# Mutating a nanobody against a DUF1330 protein

Our target is a DUF1330 domain-containing protein from Pseudomonadota. Its binding site centers on a short helix and the loop leading into it, where nonpolar and charged side chains sit close together.

Here is the target: MSTNSCQALVQLFLPVYGNDGKAFPRAMFDAVRDELTEEFGGATAFAHSPAVGAWEDDDGDVCRDDVILYEVMADTLDREWWQGYRKTLEARFEQEEILLRATAVERL

And here is our starting nanobody: QVQLQESGGGLVQAGGSLRLSCAASGYTVSDYETGWYRQAPGKEREFVAAIVNEGKTYYADSVKGRFTISRDNAKNTVYLQMNSLKPEDTAVYYCAASSLGSPFDDYWGQGTQVTVSS

Folding the sequences together gives this model.
């Protein structure tokens, strides 16, 4: 029962804004969605604006912490693939660390 | 206010070439991201290529090396040069413009049909 019902929900968080405060081009987010769709058969992207995501930095500028959340249901969690993909995205989005987490889920 | 008009679609043999045009009004193409998307019957719309305000270009892996996006600021027009066309490139091609401060607010053209015969 449990082995037939166990899947992974993988959540990938990408910043909307780069270190210079400018939004990344839509094309970059569309490419990620399409790459995940090709690999896993589907991906859902959400715009997310945390309540504490906007704050001033030391210079008084507003920091934008808006993120795009991608959700992928995977039958099995390929950790090597996801770690490689995360490194690719860290380079592409010029980030030192991109949040990637997986949760075991049961399909009802 | 913002309007995008695609042109240049049609029927072409596999291996052939076609150039799509996106004439823009109501915005300046050098100030926006402008891109091409395509939708084949029964499939979701997918990203093809984009050019951003500073001129950098982005391509889907499936078209890299075959398609080239460019713009003519004097004509306020963005082009998609499509070479080495394959039947798999058959789709309705849409031009879209996106605001730099809001990447999910966008404007779309009506689309132009590209059909690649084998």
């Amino acid at each position: 029962m449990s082995t037939n019902s166990c899947q992974a929900l993988v959540q990938l968080f990408l910043p909307v804004y780069g270190n210079d405060g400018k939004a990344f081009p839509r094309a970059m987010f569309d490419a990620v969605r399409d790459e995940l769709t090709e690999e896993f058969g589907g991906a859902t992207a959400f715009a997310h604006s945390p309540a504490v995501g906007a704050w001033e930095d030391d210079d008084g500028d507003v920091c934008r912490d808006d993120v795009i959340l991608y959700e992928v249901m995977a039958d099995t969690l390929d950790r090597e693939w996801w770690q490689g993909y995360r490194k690719t995205l860290e380079a592409r989005f010029e980030q030192e660390e991109i949040l990637l987490r997986a949760t075991a889920v049961e399909r009802l | 206010q913002v309007q995008l008009q695609e042109s240049g679609g049609g029927l072409v043999q596999a291996g052939g070439s076609l150039r799509l045009s996106c004439a823009a009004s109501g915005y300046t193409v050098s100030d926006y991201e402008t891109g091409w998307y395509r939708q084949a019957p029964g499939k979701e719309r997918e990203f093809v290529a984009a050019i951003v305000n500073e001129g950098k270009t982005y391509y889907a892996d499936s078209v890299k090396g075959r398609f080239t996006i460019s713009r003519d600021n004097a004509k306020n027009t963005v082009y998609l040069q499509m070479n080495s066309l394959k039947p798999e490139d058959t789709a309705v091609y849409y031009c879209a413009a996106s605001s730099l401060g809001s990447p999910f607010d966008d404007y779309w053209g009506q689309g132009t049909q590209v059909t690649v015969s084998s």

Numbering runs sequentially along each chain, with no antibody scheme. All structures and binding effects here are computed estimates, untested by experiment. Each round mutates the parent, our best nanobody so far.

1. We change glutamate 33 to aspartate in CDR1 and serine 98 to threonine in CDR3. Glu33 packs against target Pro25 and Arg26 and hydrogen-bonds to the backbone of Arg26 and Ala27; Ser98 grazes Arg26. Together, the mutations decrease predicted affinity. No reliable pose emerges; perhaps aspartate is too short to reach that backbone, though threonine could also be responsible.

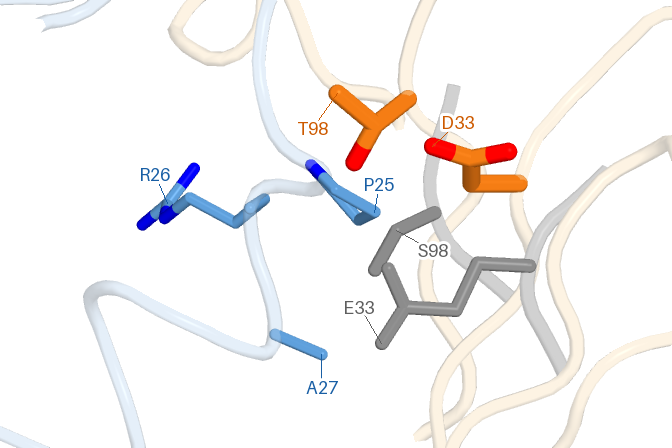
Asp33 and Thr98 near target Pro25, Arg26 and Ala27, with old side chains gray, new ones orange and target residues blue. Throughout, dashed lines are the polar contacts of just the one model drawn; the text counts only contacts that most of the models share.

2. Next come tyrosine 58 to alanine in CDR2 and phenylalanine 104 to proline in CDR3. Tyr58 rests on target Pro25, Ala27 and Met28, and Phe104 on Ile68. The prediction: a worse binder. Its placement is uncertain, and losing both rings plausibly removes useful nonpolar packing.

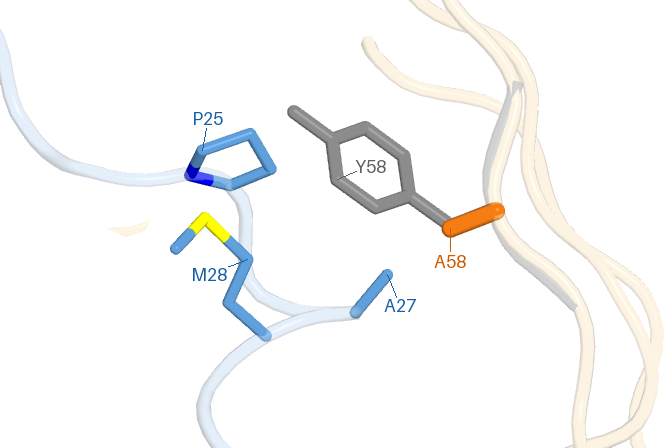
Tyrosine 58 to alanine, overlaid on the parent's pose, with target Pro25, Ala27 and Met28.

3. We try glutamate 33 to methionine alone, at the contact with target Pro25, Arg26 and Ala27. Given this mutation, the nanobody is predicted to bind less well. The pose is unresolved, but methionine offers similar length without a carboxylate, suggesting that the hydrogen bonds matter.

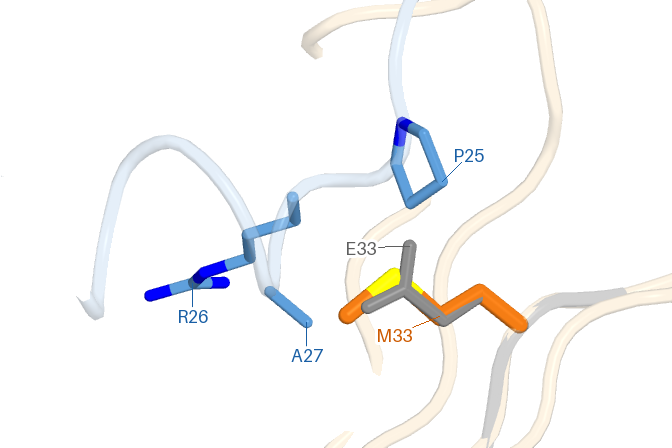
Glutamate 33 to methionine, overlaid on the parent's pose, with target Pro25, Arg26 and Ala27.

4. In CDR2, we pair valine 52 to arginine with tyrosine 58 to phenylalanine. Both original residues touch target Pro25. Per the model, the pair probably impairs recognition. We get no trustworthy pose; arginine may crowd the proline, or the tyrosine hydroxyl may be missed.

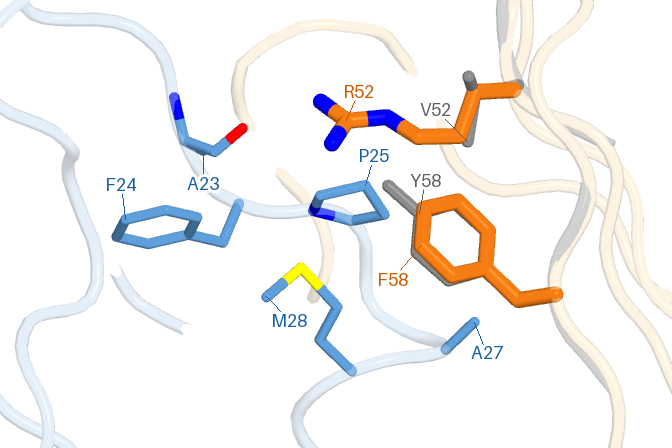
Arg52 and Phe58, overlaid on the parent's pose, with target Ala23 through Pro25, Ala27 and Met28.

5. In CDR3, we change serine 99 to threonine and glycine 101 to glutamate. Ser99 has no consistent contact, and Gly101 brushes target Tyr17. If tested, this variant is expected to come out ahead, and it becomes the parent. Glu101 makes a backbone hydrogen bond to Tyr17, and nanobody Pro103 gains packing against target Val16, while Thr99 still lacks a steady partner. Replacing flexible glycine may settle the loop, though we cannot separate the two mutations.

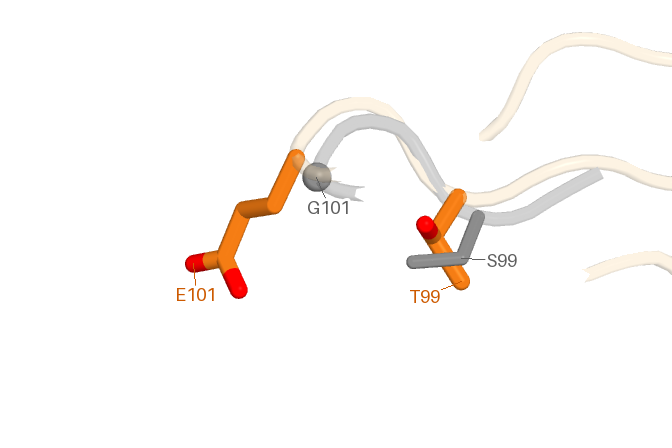
Glycine 101 to glutamate and serine 99 to threonine.

6. Now take phenylalanine 104 to leucine and aspartate 106 to lysine. In this parent, Phe104 packs against target Arg26, Phe29 and Ile68, and Asp106 forms a salt bridge with Arg26. The change sharply decreases predicted affinity. Without a dependable pose, we can only infer that lysine repels the arginine, or that leucine fills less space.

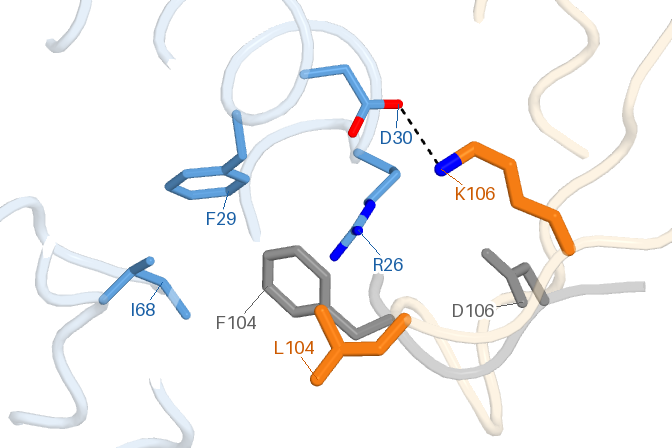
Leu104 and Lys106 with target Arg26, Phe29, Asp30 and Ile68.

7. We combine valine 52 to proline, at the contact with target Pro25, and serine 98 to tryptophan, at the fringe of Arg26. The forecast: a much worse binder. The model cannot place it with confidence. Proline might distort CDR2, and tryptophan might not fit.

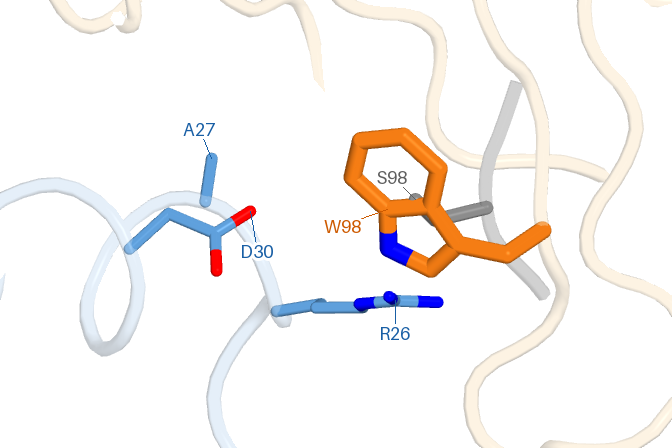
Serine 98 to tryptophan with target Arg26, Ala27 and Asp30.

8. We pair tyrosine 58 to phenylalanine with phenylalanine 104 to leucine. The first site covers target Pro25, Ala27 and Met28; the second meets Arg26, Phe29 and Ile68. With both mutations, the nanobody is expected to bind worse. The pose is uncertain, but simply staying hydrophobic seems insufficient at one or both sites.

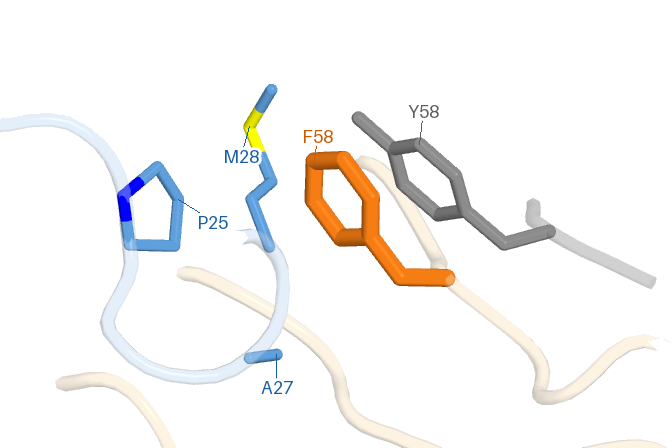
Tyrosine 58 to phenylalanine with target Pro25, Ala27 and Met28.

9. Here are glutamate 33 to phenylalanine and glutamate 101 to valine. Glu33 hydrogen-bonds to the backbone of target Arg26 and Ala27, and Glu101 has its backbone bond to Tyr17. In the model, recognition is probably severely impaired. No convincing pose appears; phenylalanine cannot replace the Glu33 bonds, and branched valine may disturb CDR3.

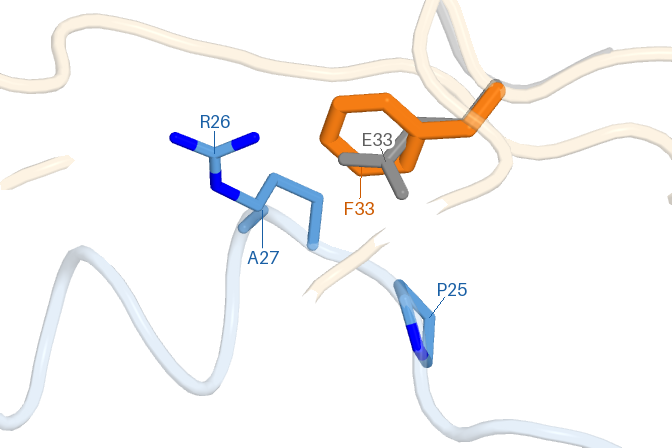
Glutamate 33 to phenylalanine, overlaid on the parent's pose, with target Pro25, Arg26 and Ala27.

10. We change glutamate 33 to glycine and tyrosine 58 to valine, whose original side chains both touch target Pro25 and Ala27. In a test, we would expect this variant to trail the parent. Its placement is unclear, and the smaller residues presumably leave the start of the helix poorly covered.

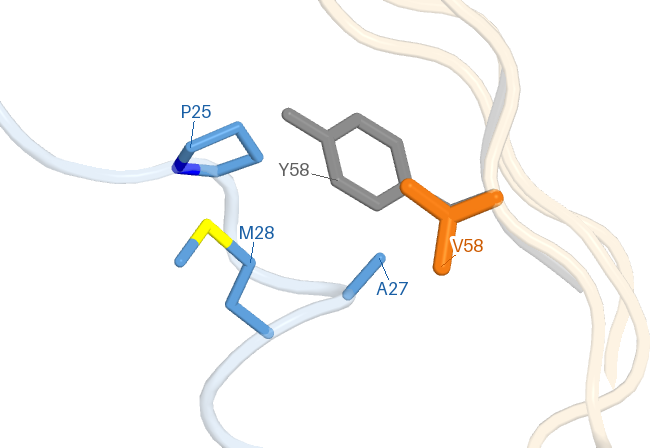
Tyrosine 58 to valine, overlaid on the parent's pose, with target Pro25, Ala27 and Met28.

11. Consider lysine 56 to glutamate, at a CDR2 position with no consistent target contact. The change leaves predicted affinity about the same, and we keep the parent. Glu56 finds no partner either, which may explain the tolerance. Nanobody Glu54 gains a salt bridge to target Lys22, without evident benefit.

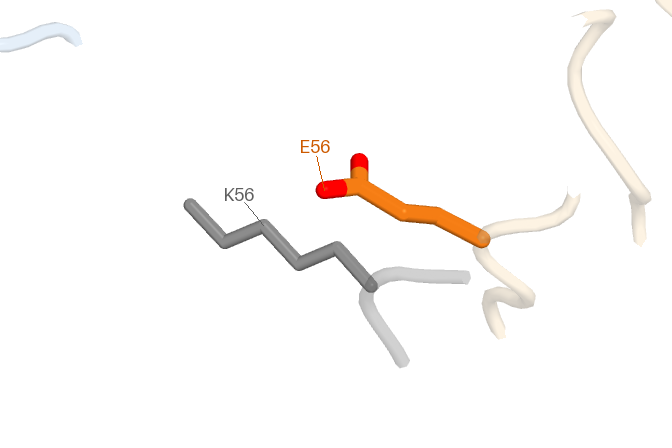
Lysine 56 to glutamate.

12. We try glutamate 101 to methionine alone, at the backbone bond to target Tyr17. The computed verdict: a far worse binder. There is no reliable pose, and the parent's contacts do not explain the loss, since methionine retains the same backbone groups.

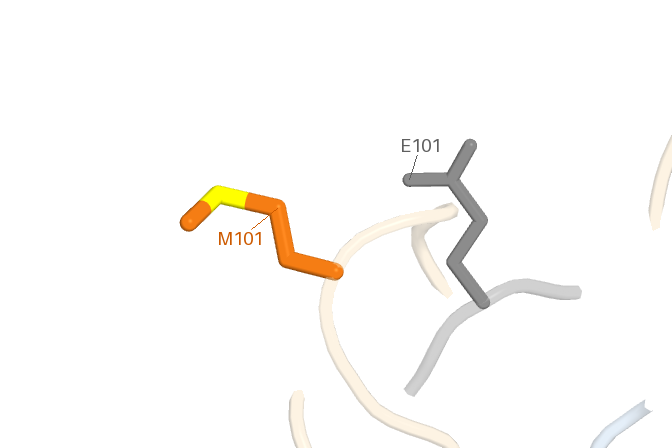
Glutamate 101 to methionine, overlaid on the parent's pose.

13. Next are glutamate 33 to lysine and serine 98 to proline, both beside target Arg26, which Glu33 holds and Ser98 only skims. Given these, the nanobody is predicted to bind much more weakly. The pose is undetermined. A positive charge should suit neither the arginine nor the exposed backbone NH groups of a helix's first turn, and proline may bend CDR3.

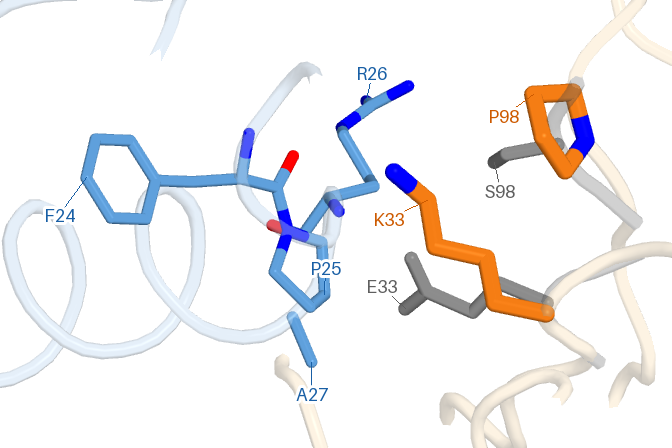
Lys33 and Pro98, overlaid on the parent's pose, with target Phe24 through Ala27.

14. We make glutamate 101 to tyrosine, again at the link to target Tyr17. Per the model, this probably damages recognition badly. No credible pose results. With methionine also failing, the loop may favor an acidic side chain here over a large uncharged one.

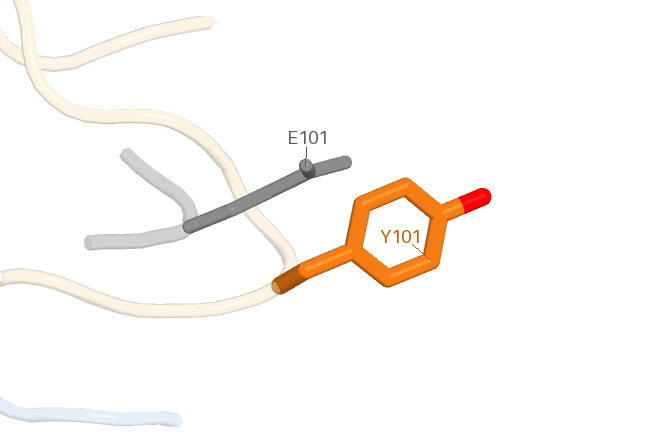
Glutamate 101 to tyrosine.

15. We combine leucine 100 to tryptophan with glutamate 101 to tyrosine. Leu100 lightly touches target Ala23, while Glu101 bonds to Tyr17. If tested, the variant is expected to fall far behind the parent. Its pose is unresolved. Tyr101 alone is already costly, so we learn only that tryptophan does not rescue it.

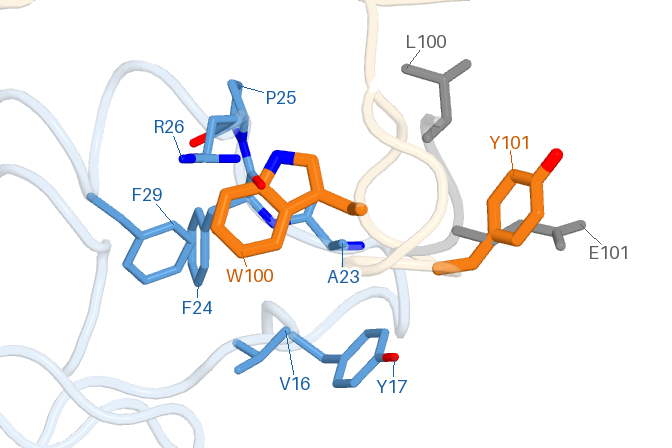
Trp100 and Tyr101, overlaid on the parent's pose, with target Val16, Tyr17, Ala23 through Arg26, and Phe29.

16. Now come alanine 50 to valine in CDR2 and proline 103 to leucine in CDR3. Ala50 grazes target Ala27; Pro103 nestles against Val16, Ala23, Arg26 and Phe29, with a backbone hydrogen bond to Arg26. The pair greatly reduces predicted affinity. We lack a dependable pose, but leucine may spoil the rigid ring's fit, or valine may crowd Ala27.

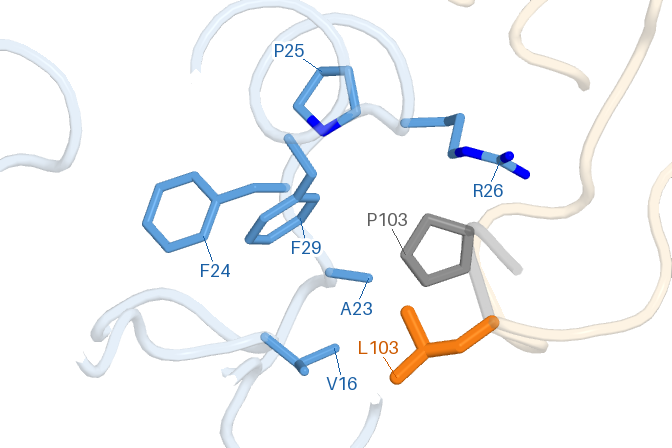
Proline 103 to leucine, overlaid on the parent's pose, with target Val16, Ala23 through Arg26, and Phe29.

17. We change glycine 55 to serine, at a CDR2 position with no steady target partner. The prediction: a better binder, which becomes our parent. Ser55 makes no steady contact either, so contacts do not explain the gain; it might stiffen the loop.

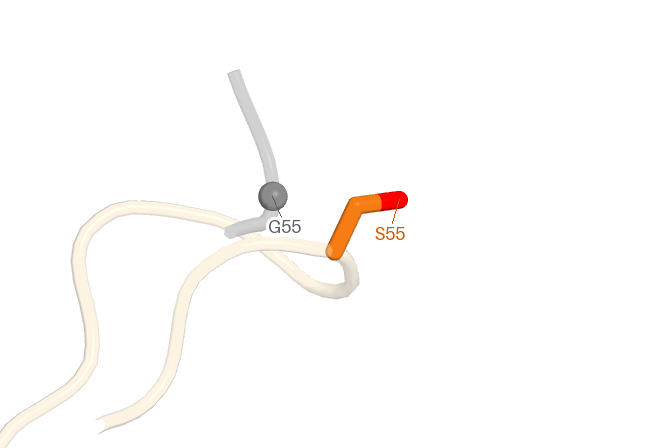
Glycine 55 to serine.

18. We take tyrosine 58 to glutamate and phenylalanine 104 to tryptophan. Tyr58 lies on target Pro25, Ala27 and Met28, and Phe104 against Arg26, Phe29 and Ile68. So mutated, the nanobody is predicted to bind far worse. Placement is uncertain; a charge may be unwelcome on the nonpolar patch, or tryptophan may be too large.

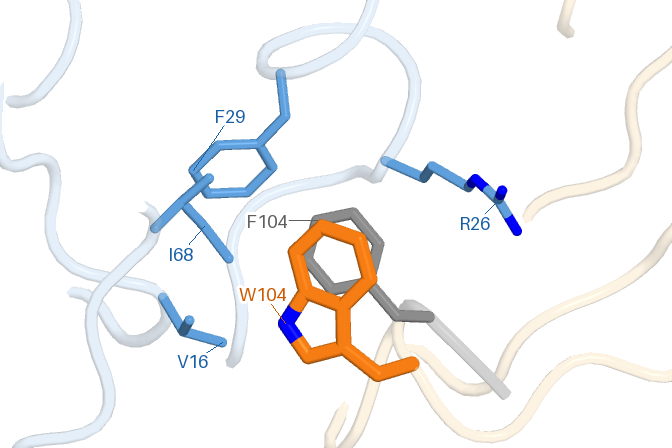
Phenylalanine 104 to tryptophan with target Val16, Arg26, Phe29 and Ile68.

19. We pair lysine 56 to glutamate with serine 102 to asparagine in CDR3. Lys56 has no steady contact, and Ser102 brushes target Tyr17. Per the model, the pair probably enhances recognition, and we keep both. Glu56 now grazes target Pro25, and Asn102 still only brushes Tyr17, which explains little. Glu56 alone was neutral in an earlier parent, hinting at Asn102 or the combination.

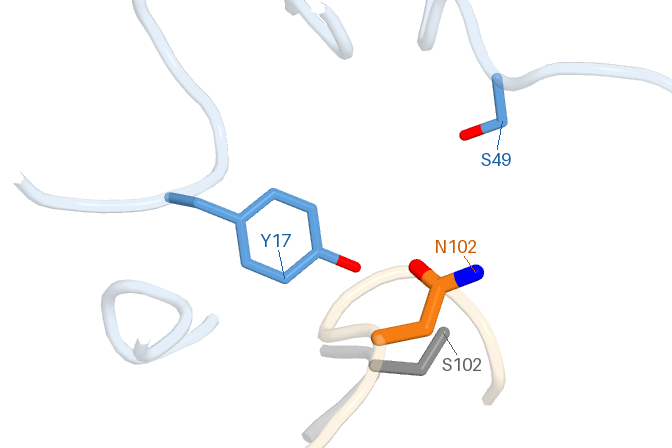
Serine 102 to asparagine with target Tyr17 and Ser49.

That variant is our best overall, carrying Ser55, Glu56, Thr99, Glu101 and Asn102. It is predicted to bind far better than the start, with moderate confidence in the modeled interface.

Its sequence is: QVQLQESGGGLVQAGGSLRLSCAASGYTVSDYETGWYRQAPGKEREFVAAIVNESETYYADSVKGRFTISRDNAKNTVYLQMNSLKPEDTAVYYCAASTLENPFDDYWGQGTQVTVSS

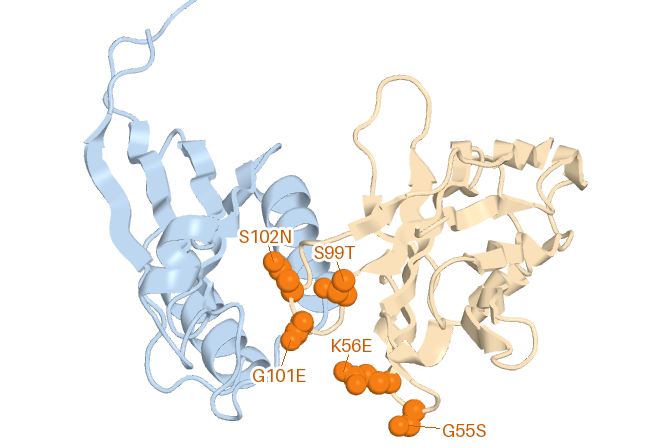
The final complex, with the target pale blue, the nanobody pale orange and side chains that differ from the start as orange spheres.

So what does this target want? The predictions favor glutamate at nanobody position 33 to meet the backbone of target Arg26 and Ala27, and acidic Asp106 to pair with Arg26. They favor compact Val52 and aromatic Tyr58 on the nonpolar patch around target Pro25, and rigid Pro103 and aromatic Phe104 against target Arg26 and Phe29. Apart from position 33, the evidence for these comes from paired mutations. Glu101 is preferred at the link to target Tyr17. Framework Tyr37 and Phe47, never mutated, hold target Asp30, with Phe47 also reaching Ala27 and Asp34.

The predictions argue against positive charges near target Arg26, bulky uncharged residues at nanobody position 101, and resizing the main packing residues. They favor preserving that core and adjusting the loop positions around it.